How does an antibody grip a surface that offers so little to hold? This site on a DUF4286 family protein from Sphingomonadaceae combines helices and loops, where small alanines and glycines lie among greasy, polar and charged side chains. A binder has to cover the nonpolar patches without stranding polar groups away from water.

The target sequence: MASYILVVPSNAKPGQDEEYNRWYDDTHLGDLLAIPGVTKGRRFNADPASPSPPEANYLAIYEIEAEDGAEVLAELGRRAQAGEMEISPTLDTASARMMLYKAR

The starting antibody Fv: VH: QVQLVQSGAEVKKPGSSVKVSCKASGGSSNIKAASWVRQAPGQGLEWMGGISLFYGTINYAQKFQGRVTITADESTSTAYMELSSLRSEDTAVYYCARGIHDLPSPYILDIWGQGTMVTVSS VL: DIQMTQSPSTLSASVGDRVTITCRASQSIKNLLAWYQQKPGKAPKLLIYKASTLQSGVPSRFSGSGSGTEFTLTISSLQPDDFATYYCQQSKDPPVTFGGGTKVEIK

Modelled complex:
Amino acid sequence: MASYILVVPSNAKPGQDEEYNRWYDDTHLGDLLAIPGVTKGRRFNADPASPSPPEANYLAIYEIEAEDGAEVLAELGRRAQAGEMEISPTLDTASARMMLYKAR
Amino acid sequence: QVQLVQSGAEVKKPGSSVKVSCKASGGSSNIKAASWVRQAPGQGLEWMGGISLFYGTINYAQKFQGRVTITADESTSTAYMELSSLRSEDTAVYYCARGIHDLPSPYILDIWGQGTMVTVSS
Amino acid sequence: DIQMTQSPSTLSASVGDRVTITCRASQSIKNLLAWYQQKPGKAPKLLIYKASTLQSGVPSRFSGSGSGTEFTLTISSLQPDDFATYYCQQSKDPPVTFGGGTKVEIK
């Protein structure tokens, strides 16, 4: 059993932030938390005080407890690709990244 | 304006291997998801496998499991398919195809390479 | 594996005709179906995905409908450029599977 964080920066498509944030807050966080091993999720805004520009306007961080974090990512992919998770058309998919870090 | 350019035609002997490359050029988009689909002469389309760099996943059709390896290099925008233990039934045109960009899915194929003819004969 | 049954296998039509091609899945694929057009010696071209979403640059005479197990591609007024082979493809679960194709020929 190991601890990870999954770091997910992303943007809304231009002019679609309200609907994107509604979908993310009301649907997407819950869908991620439903994946076995995902224990917490929280969203953040880019802050103008940041010395370097944040990668995106929005960031989600998920905490994961699993024997192998790659299996959690594979289940996430399976659900998304099979239409078992709603992916809003307001998500700028090109801006989105998923970065997995394992606890030291 | 994105194009997928595949490596050239190959003639192979039974028992050998072939590796086909597929490079994306033009536009600003990288390959985030790709599939390989083959078509034997006069036949329909047959999916061999797909890769998603976004999710870090690879899936192969059972028929090719153990003989096919699909890889991608995001830094060079190039995908590769290697098929081993070739037989005459593997004679086909091999296509690479990009998964649709708005959904990083290897299953919806919005841009296709020109195809690579692989002929397996003794 | 999800089997895709496409009909008819060959269809003869004239310019201006309304053409309908059907595709059945062996189990529900929700709306996760794509349609491709292929001309001899050329790679397939995506026409429609998610059953009814038209790919950019595809003429509006093409439309798709259906969900679950039954899907239809319609060409409202066939043009000379539309004589080709059409394939449906389920995009829900690997292994990805294609229908057997429908060749649309000039009558």
């Amino acid at each position: 059993m190991a601890s990870y964080i999954l770091v997910v920066p992303s943007n809304a498509k231009p002019g679609q932030d309200e609907e994107y944030n509604r979908w993310y807050d009301d649907t997407h966080l819950g869908d991620l938390l439903a994946i076995p091993g995902v224990t917490k999720g929280r969203r953040f805004n880019a802050d103008p005080a940041s010395p370097s520009p944040p990668e995106a306007n929005y960031l989600a961080i998920y905490e994961i407890e699993a024997e192998d974090g790659a299996e959690v990512l594979a289940e996430l992919g399976r659900r998304a690709q099979a239409g078992e998770m709603e992916i809003s058309p307001t998500l700028d998919t090109a801006s989105a990244r998923m970065m997995l870090y394992k606890a030291r | 304006q994105v194009q997928l350019v595949q490596s050239g035609a190959e003639v192979k002997k039974p028992g050998s291997s072939v590796k086909v490359s597929c490079k994306a050029s033009g536009g600003s988009s990288n390959i985030k998801a790709a599939s390989w689909v083959r078509q034997a002469p006069g036949q329909g389309l047959e999916w061999m496998g797909g890769i998603s760099l976004f999710y870090g996943t690879i899936n192969y059709a059972q028929k090719f499991q153990g003989r096919v390896t699909i890889t991608a290099d995001e830094s060079t925008s190039t995908a590769y398919m290697e098929l081993s233990s070739l037989r005459s039934e593997d004679t086909a045109v091999y296509y690479c195809a990009r998964g649709i960009h708005d959904l990083p899915s290897p299953y919806i194929l919005d841009i296709w390479g020109q195809g690579t003819m692989v002929t397996v004969s003794s | 594996d999800i089997q895709m049954t496409q009909s008819p296998s060959t269809l003869s039509a004239s310019v201006g005709d309304r053409v309908t091609i059907t595709c059945r899945a062996s189990q529900s694929i929700k709306n996760l179906l794509a349609w491709y057009q292929q001309k001899p010696g050329k790679a397939p071209k995506l026409l429609i995905y998610k059953a009814s979403t038209l790919q950019s640059g595809v003429p509006s005479r093409f439309s798709g409908s259906g969900s679950g197990t039954e899907f239809t591609l319609t060409i409202s007024s066939l043009q000379p450029d539309d004589f080709a082979t059409y394939y449906c493809q389920q995009s829900k679960d690997p292994p990805v599977t294609f229908g057997g194709g429908t060749k649309v020929e000039i009558k």

HC and LC denote the binder's heavy and light chains, and numbering runs sequentially along each chain. All structures and binding effects here are computed, not measured, and may be mistaken.

## Round 1: HC 54 and LC 32

HC F54 lies against target A96, R97 and M98, and LC L32 against target A82. What do HC F54->H and LC L32->F do?

Predicted binding is much weaker, with no reliable pose. Histidine may be too polar for that patch, or phenylalanine too bulky beside the alanine. The starting design remains the working design.

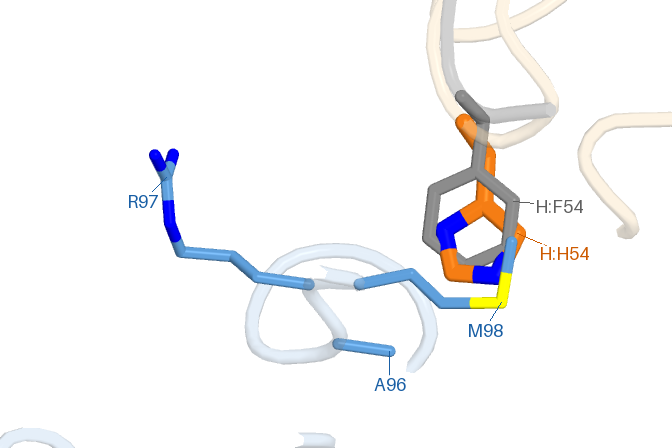
HC F54->H beside target A96, R97 and M98, with the old side chain gray, the new one orange and target residues blue. In every panel, a dashed line is a polar contact in that particular model; a bond that most other predictions lack is treated as absent in the text.

## Round 2: HC 54, HC 107 and LC 92

HC F54 covers target A96 to M98, HC Y107 meets target Q81, and LC K92 meets target A82. How do HC F54->W, HC Y107->E and LC K92->H fare?

They are predicted to be very damaging and are dropped. The complex cannot be placed with confidence, so crowding by tryptophan and loss of the tyrosine ring are only suspects.

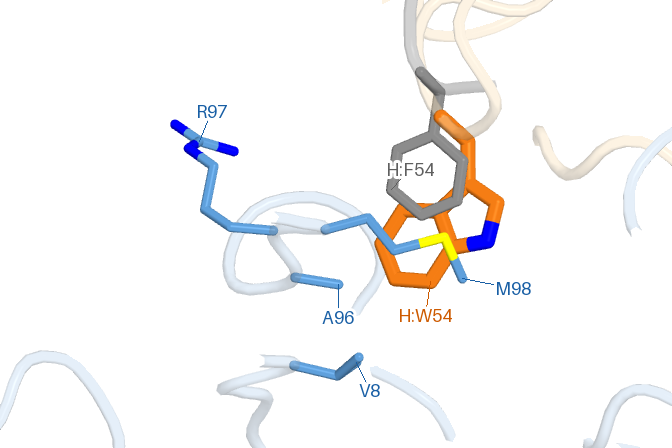
HC F54->W with target V8, A96, R97 and M98.

## Round 3: HC 106, LC 30 and LC 92

HC P106 rests on target Q81, LC K30 hydrogen-bonds to the target G83 backbone, and LC K92 touches target A82. What follows from HC P106->I, LC K30->S and LC K92->Y?

Predicted binding falls sharply, and the working design stands. No dependable pose emerges; serine may be too short to replace lysine's bond, and removing proline may loosen CDR-H3.

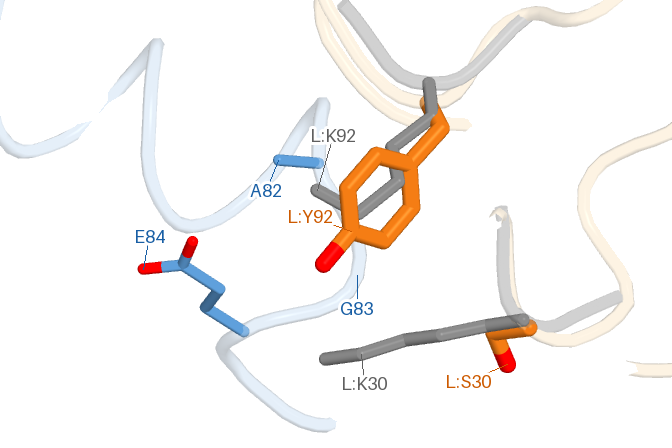
LC K92->Y and LC K30->S, overlaid on the earlier pose, near target A82, G83 and E84.

## Round 4: HC 55, HC 107 and LC 92

HC Y55 spans target L76, G77, Q81 and M98, while HC Y107 and LC K92 contact target Q81 and A82 respectively. What about HC Y55->N, HC Y107->F and LC K92->Y?

The set is predicted to be severely damaging and is discarded. Its pose is uncertain, but a small amide would plausibly cover far less of the helix than tyrosine does.

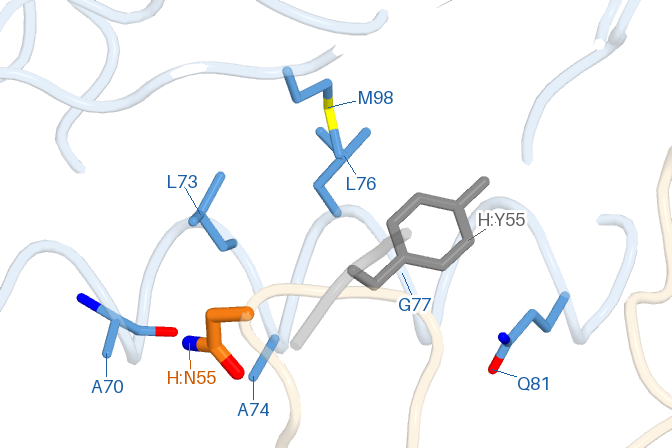
HC Y55->N, overlaid on the earlier pose, with target A70, L73, A74, L76, G77, Q81 and M98.

## Round 5: HC 102, HC 104 and LC 32

HC D102 grazes target T93, HC P104 grazes target Q81, and LC L32 leans on target A82. What comes of HC D102->E, HC P104->G and LC L32->V?

Predicted binding is far weaker, so none is kept. There is no trustworthy pose to inspect, though exchanging rigid proline for flexible glycine could unsettle CDR-H3.

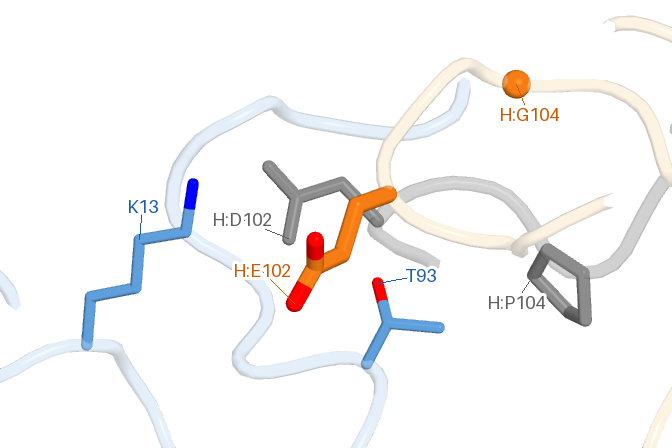
HC D102->E and HC P104->G, overlaid on the earlier pose, near target K13 and T93.

## Round 6: HC 52 and HC 55

HC S52 brushes target Q81, and HC Y55 covers target L76, G77, Q81 and M98. What happens with HC S52->G and HC Y55->F, each removing a hydroxyl?

The pair is predicted to be highly damaging and is set aside. With the docking unresolved, a more flexible CDR-H2 and a missing tyrosine hydroxyl both remain possible causes.

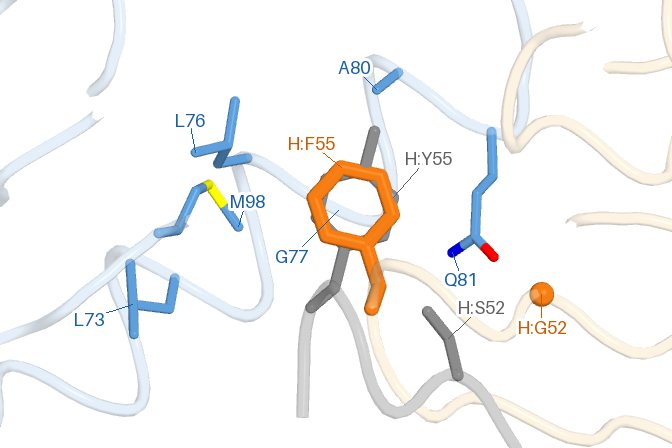
HC Y55->F and HC S52->G with target L73, L76, G77, A80, Q81 and M98.

## Round 7: HC 55 and LC 32

HC Y55 sits over the target helix around G77, and LC L32 against target A82. How does the site respond to HC Y55->W and LC L32->Y?

Predicted binding is much weaker, and the working design is unchanged. No convincing pose forms, perhaps because one or both larger side chains hold the antibody away from the helix.

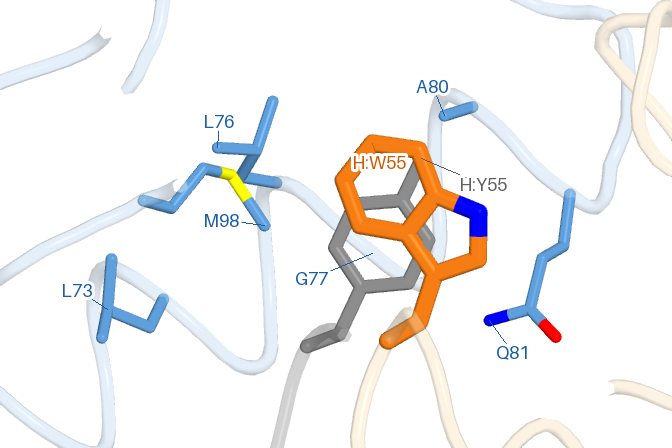
HC Y55->W with target L73, L76, G77, A80, Q81 and M98.

## Round 8: HC 32, HC 105 and LC 32

HC K32 has no lasting target contact, HC S105 skims target Q81, and LC L32 presses on target A82. What do HC K32->R, HC S105->N and LC L32->V bring?

Predicted binding is stronger, and all three enter the working design. HC R32 hydrogen-bonds to the backbone of target T93 and A96, despite the like charge of target R97 nearby. HC N105 packs against target Q81 and bonds to its backbone, while LC V32 only brushes target Q81 and A82.

Arginine and asparagine probably offer donors that reach backbone carbonyls, although no mutation is isolated. LC L32->V also appeared in round 5, so a group's outcome need not describe each member.

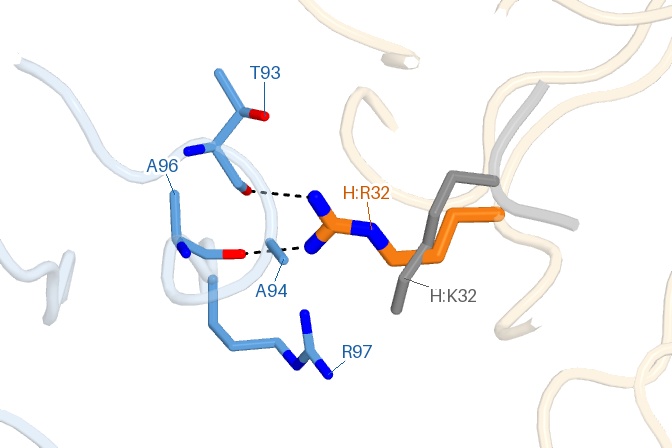
HC K32->R with target T93, A94, A96 and R97.

## Round 9: HC 54 and HC 107

HC F54 packs along target A96 to M98, and HC Y107 against target Q81. What is the effect of HC F54->E and HC Y107->Q?

They are predicted to be very damaging and go no further. The pose becomes unreliable. Glutamate might seem a partner for target R97, but losing aromatic surface probably outweighs any attraction.

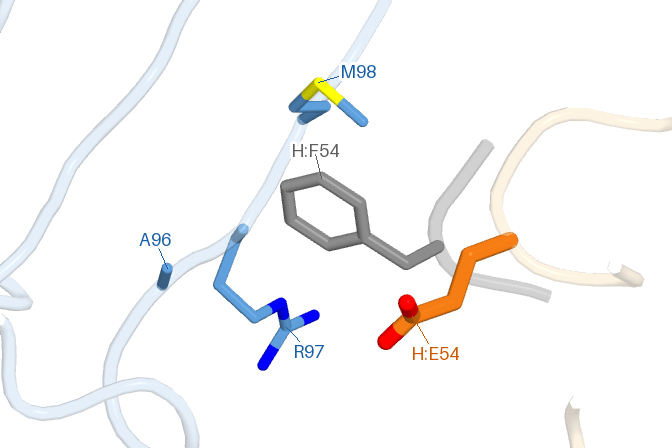
HC F54->E with target A96, R97 and M98.

## Round 10: HC 103, HC 104 and LC 92

HC L103 contacts target T93, HC P104 target A80 and I87, and LC K92 target A82. How do HC L103->Y, HC P104->L and LC K92->H compare?

Predicted binding is weaker, so the working design stays. Yet HC Y103 bonds to target H28 and packs against it, I87 and L91. HC L104 meets target I87 and bonds backbone to backbone with target Q81, LC H92 stays on target A82, and HC R32 gains a bond to the target A94 backbone. These contacts do not explain the decline; losing proline's rigidity might.

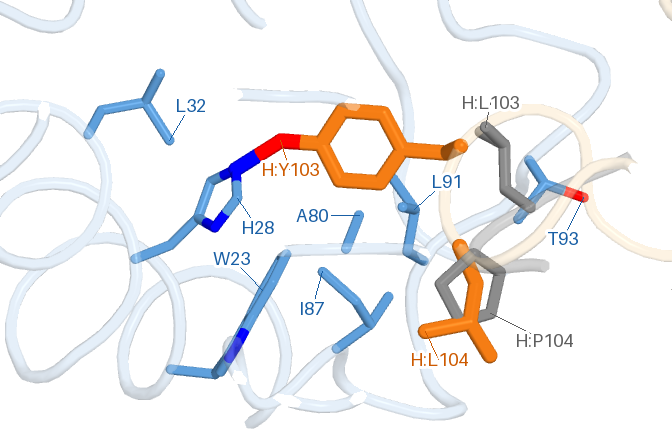
HC L103->Y and HC P104->L with target W23, H28, L32, A80, I87, L91 and T93.

## Round 11: LC 91 and LC 94

LC S91 bonds through its backbone to target Q81, which LC P94 packs against. What results from LC S91->P and LC P94->N?

The pair is predicted to be advantageous and joins the working design. LC P91 keeps the backbone bond, and LC N94 now hydrogen-bonds to target Q81. The LC K92 backbone also bonds to that glutamine and HC P106 packs on it, while HC L103 leaves target T93. The gain probably comes from better satisfying the glutamine's amide, which both donates and accepts hydrogen bonds.

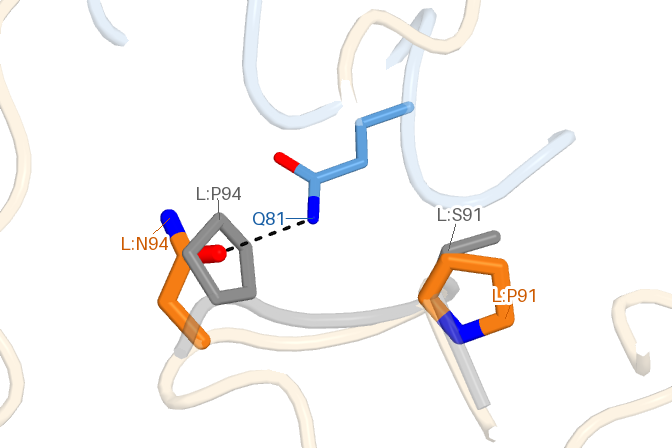
LC S91->P and LC P94->N with target Q81.

## Round 12: HC 106 and LC 94

HC P106 packs against target Q81, and LC N94 bonds to it. Where do HC P106->L and LC N94->K lead?

Predicted binding is far weaker, and both are rejected. No credible pose remains; longer side chains may crowd the glutamine, and lysine cannot accept a hydrogen bond as asparagine can.

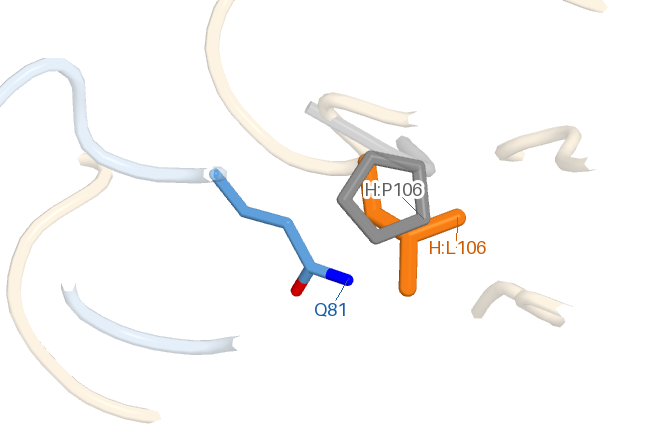
HC P106->L with target Q81.

## Round 13: HC 29, HC 55 and HC 107

HC S29 has no regular target contact, HC Y55 covers target L76, G77, A80 and M98, and HC Y107 flanks target Q81. What do HC S29->E, HC Y55->F and HC Y107->G change?

The trio is predicted to be severely damaging and is not retained. HC E29 finds no steady partner, and HC F55 keeps tyrosine's contacts. HC G107 hardly reaches target Q81, and the LC K92 backbone bond to it disappears. Stripping a wall from beside the glutamine is a likely cause.

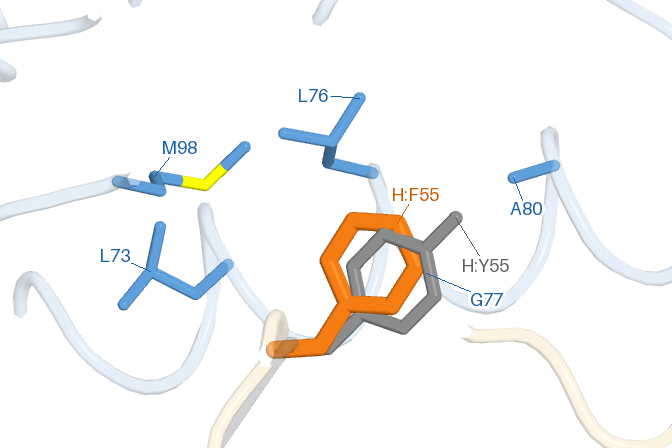
HC Y55->F with target L73, L76, G77, A80 and M98.

## Round 14: HC 55, HC 104 and LC 94

HC Y55 lies across target L76, G77, A80 and M98, HC P104 meets target I87, and LC N94 bonds to target Q81. How do HC Y55->F, HC P104->S and LC N94->I perform?

Predicted binding drops steeply, leaving the working design in place. HC F55 and HC S104 preserve the packing, but LC I94 only grazes target Q81. HC L103 regains target T93, while HC R32 loses its bond there and HC N105 stops packing on target Q81. The lost polar contacts probably contribute.

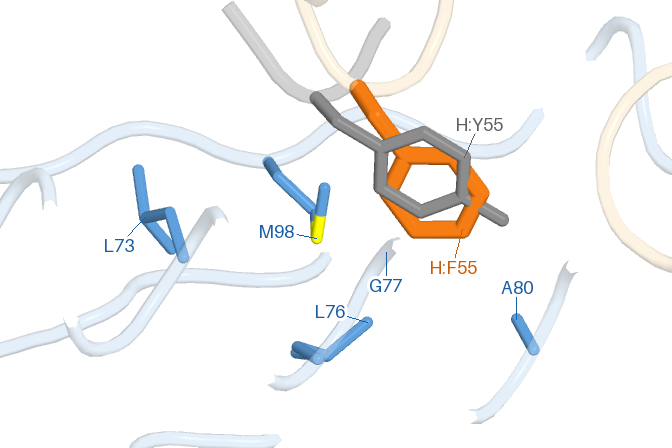
HC Y55->F beside target L73, L76, G77, A80 and M98.

## Round 15: HC 55 and LC 94

HC Y55 packs on target L76, G77, A80 and M98, and LC N94 bonds to target Q81. What happens with HC Y55->L and LC N94->L?

They are predicted to be highly damaging and are abandoned. HC L55 merely skims target L73, L76, G77 and M98. LC L94 scarcely meets target Q81, and HC P106 stops packing on it. HC D102 gains a salt bridge with target K13, apparently too little to replace a flat ring and an amide.

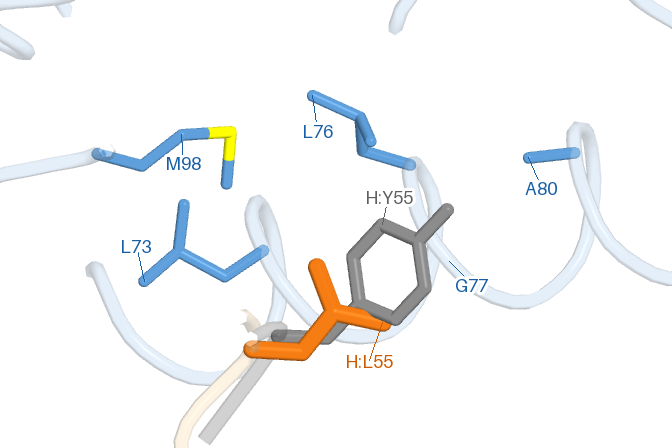
HC Y55->L with target L73, L76, G77, A80 and M98.

## Round 16: HC 103 and LC 92

HC L103 now lacks a steady target contact, while LC K92 packs on target A82 and bonds through its backbone to target Q81. What do HC L103->D and LC K92->H do?

Predicted binding is stronger, and both are carried into the working design. LC H92 packs on target A82 and bonds to its backbone, replacing the bond to target Q81. HC D103 lightly touches target T93, and HC Y55 no longer packs on target A80.

Histidine may fit neatly here, and aspartate may suit a position with little to pack against. LC K92->H also featured in rounds 2 and 10, so any benefit may depend on its surroundings.

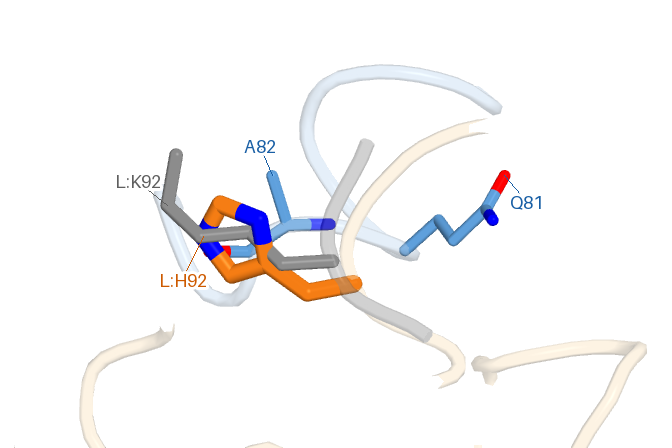
LC K92->H with target Q81 and A82.

## Round 17: HC 102 and LC 30

HC D102 brushes target T93, and LC K30 brushes target A82, G83 and E84. What follows from HC D102->L and LC K30->D?

Predicted binding is much weaker, so neither is adopted. The pose is in doubt, but LC D30 could repel target E84, and HC L102 gives up a charge that can reach target K13.

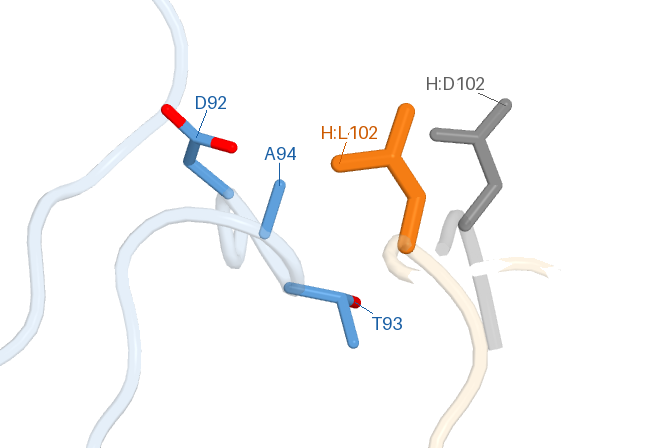
HC D102->L, overlaid on the earlier pose, near target D92, T93 and A94.

## Round 18: HC 102, HC 104 and LC 94

HC D102 grazes target T93, HC P104 rests on target I87, and LC N94 bonds to target Q81. How do HC D102->Y, HC P104->I and LC N94->S fare?

The set is predicted to be damaging and is dropped. HC Y102 still grazes target T93, and LC S94 keeps the hydrogen bond. HC I104 packs on target A80 and I87, and HC Y55 regains target A80. The contacts leave the result unexplained, though proline is again lost.

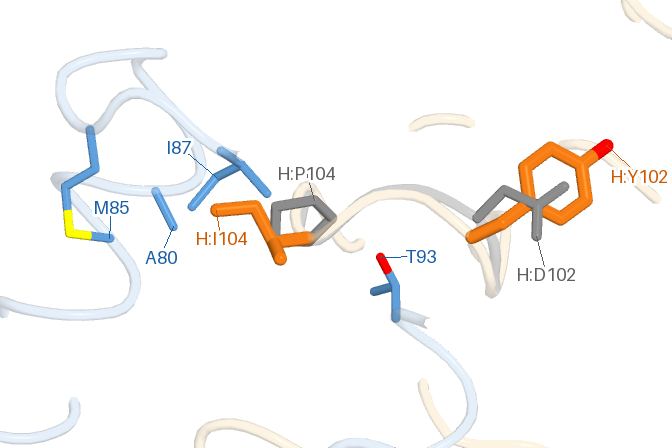
HC P104->I and HC D102->Y with target A80, M85, I87 and T93.

## What the predictions favor

The best design overall comes from round 16 and combines the mutations of rounds 8, 11 and 16. Its modelled interface is confident, and its predicted binding is far stronger than at the start.

The final sequence: VH: QVQLVQSGAEVKKPGSSVKVSCKASGGSSNIRAASWVRQAPGQGLEWMGGISLFYGTINYAQKFQGRVTITADESTSTAYMELSSLRSEDTAVYYCARGIHDDPNPYILDIWGQGTMVTVSS VL: DIQMTQSPSTLSASVGDRVTITCRASQSIKNVLAWYQQKPGKAPKLLIYKASTLQSGVPSRFSGSGSGTEFTLTISSLQPDDFATYYCQQPHDNPVTFGGGTKVEIK

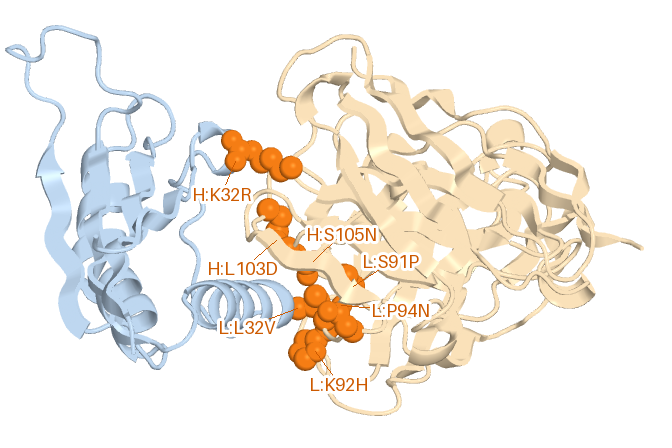
The whole final complex, with the target pale blue, the binder pale orange and side chains that differ from the start as orange spheres.

The predictions favor surrounding target Q81 with both polar partners and packing: amides at HC N105 and LC N94, the backbone of LC P91, and the ring of HC Y107. They also favor side chains that bond to target backbone, with HC R32 reaching target A94 and A96, and LC H92 reaching target A82.

The nonpolar contacts appear to suit the original side chains: HC F54 on target A96 to M98, HC Y55 on target L76, G77 and M98, HC T57 on target A74, and HC P104 on target I87.

Since mutations always came in groups, the cautions are inferences. The predictions argue against replacing the aromatics at HC 54, 55 and 107, even with other rings, and against removing the prolines at HC 104 and 106. They also disfavor greasy or positive side chains at LC 94, and an acid at LC 30 near target E84.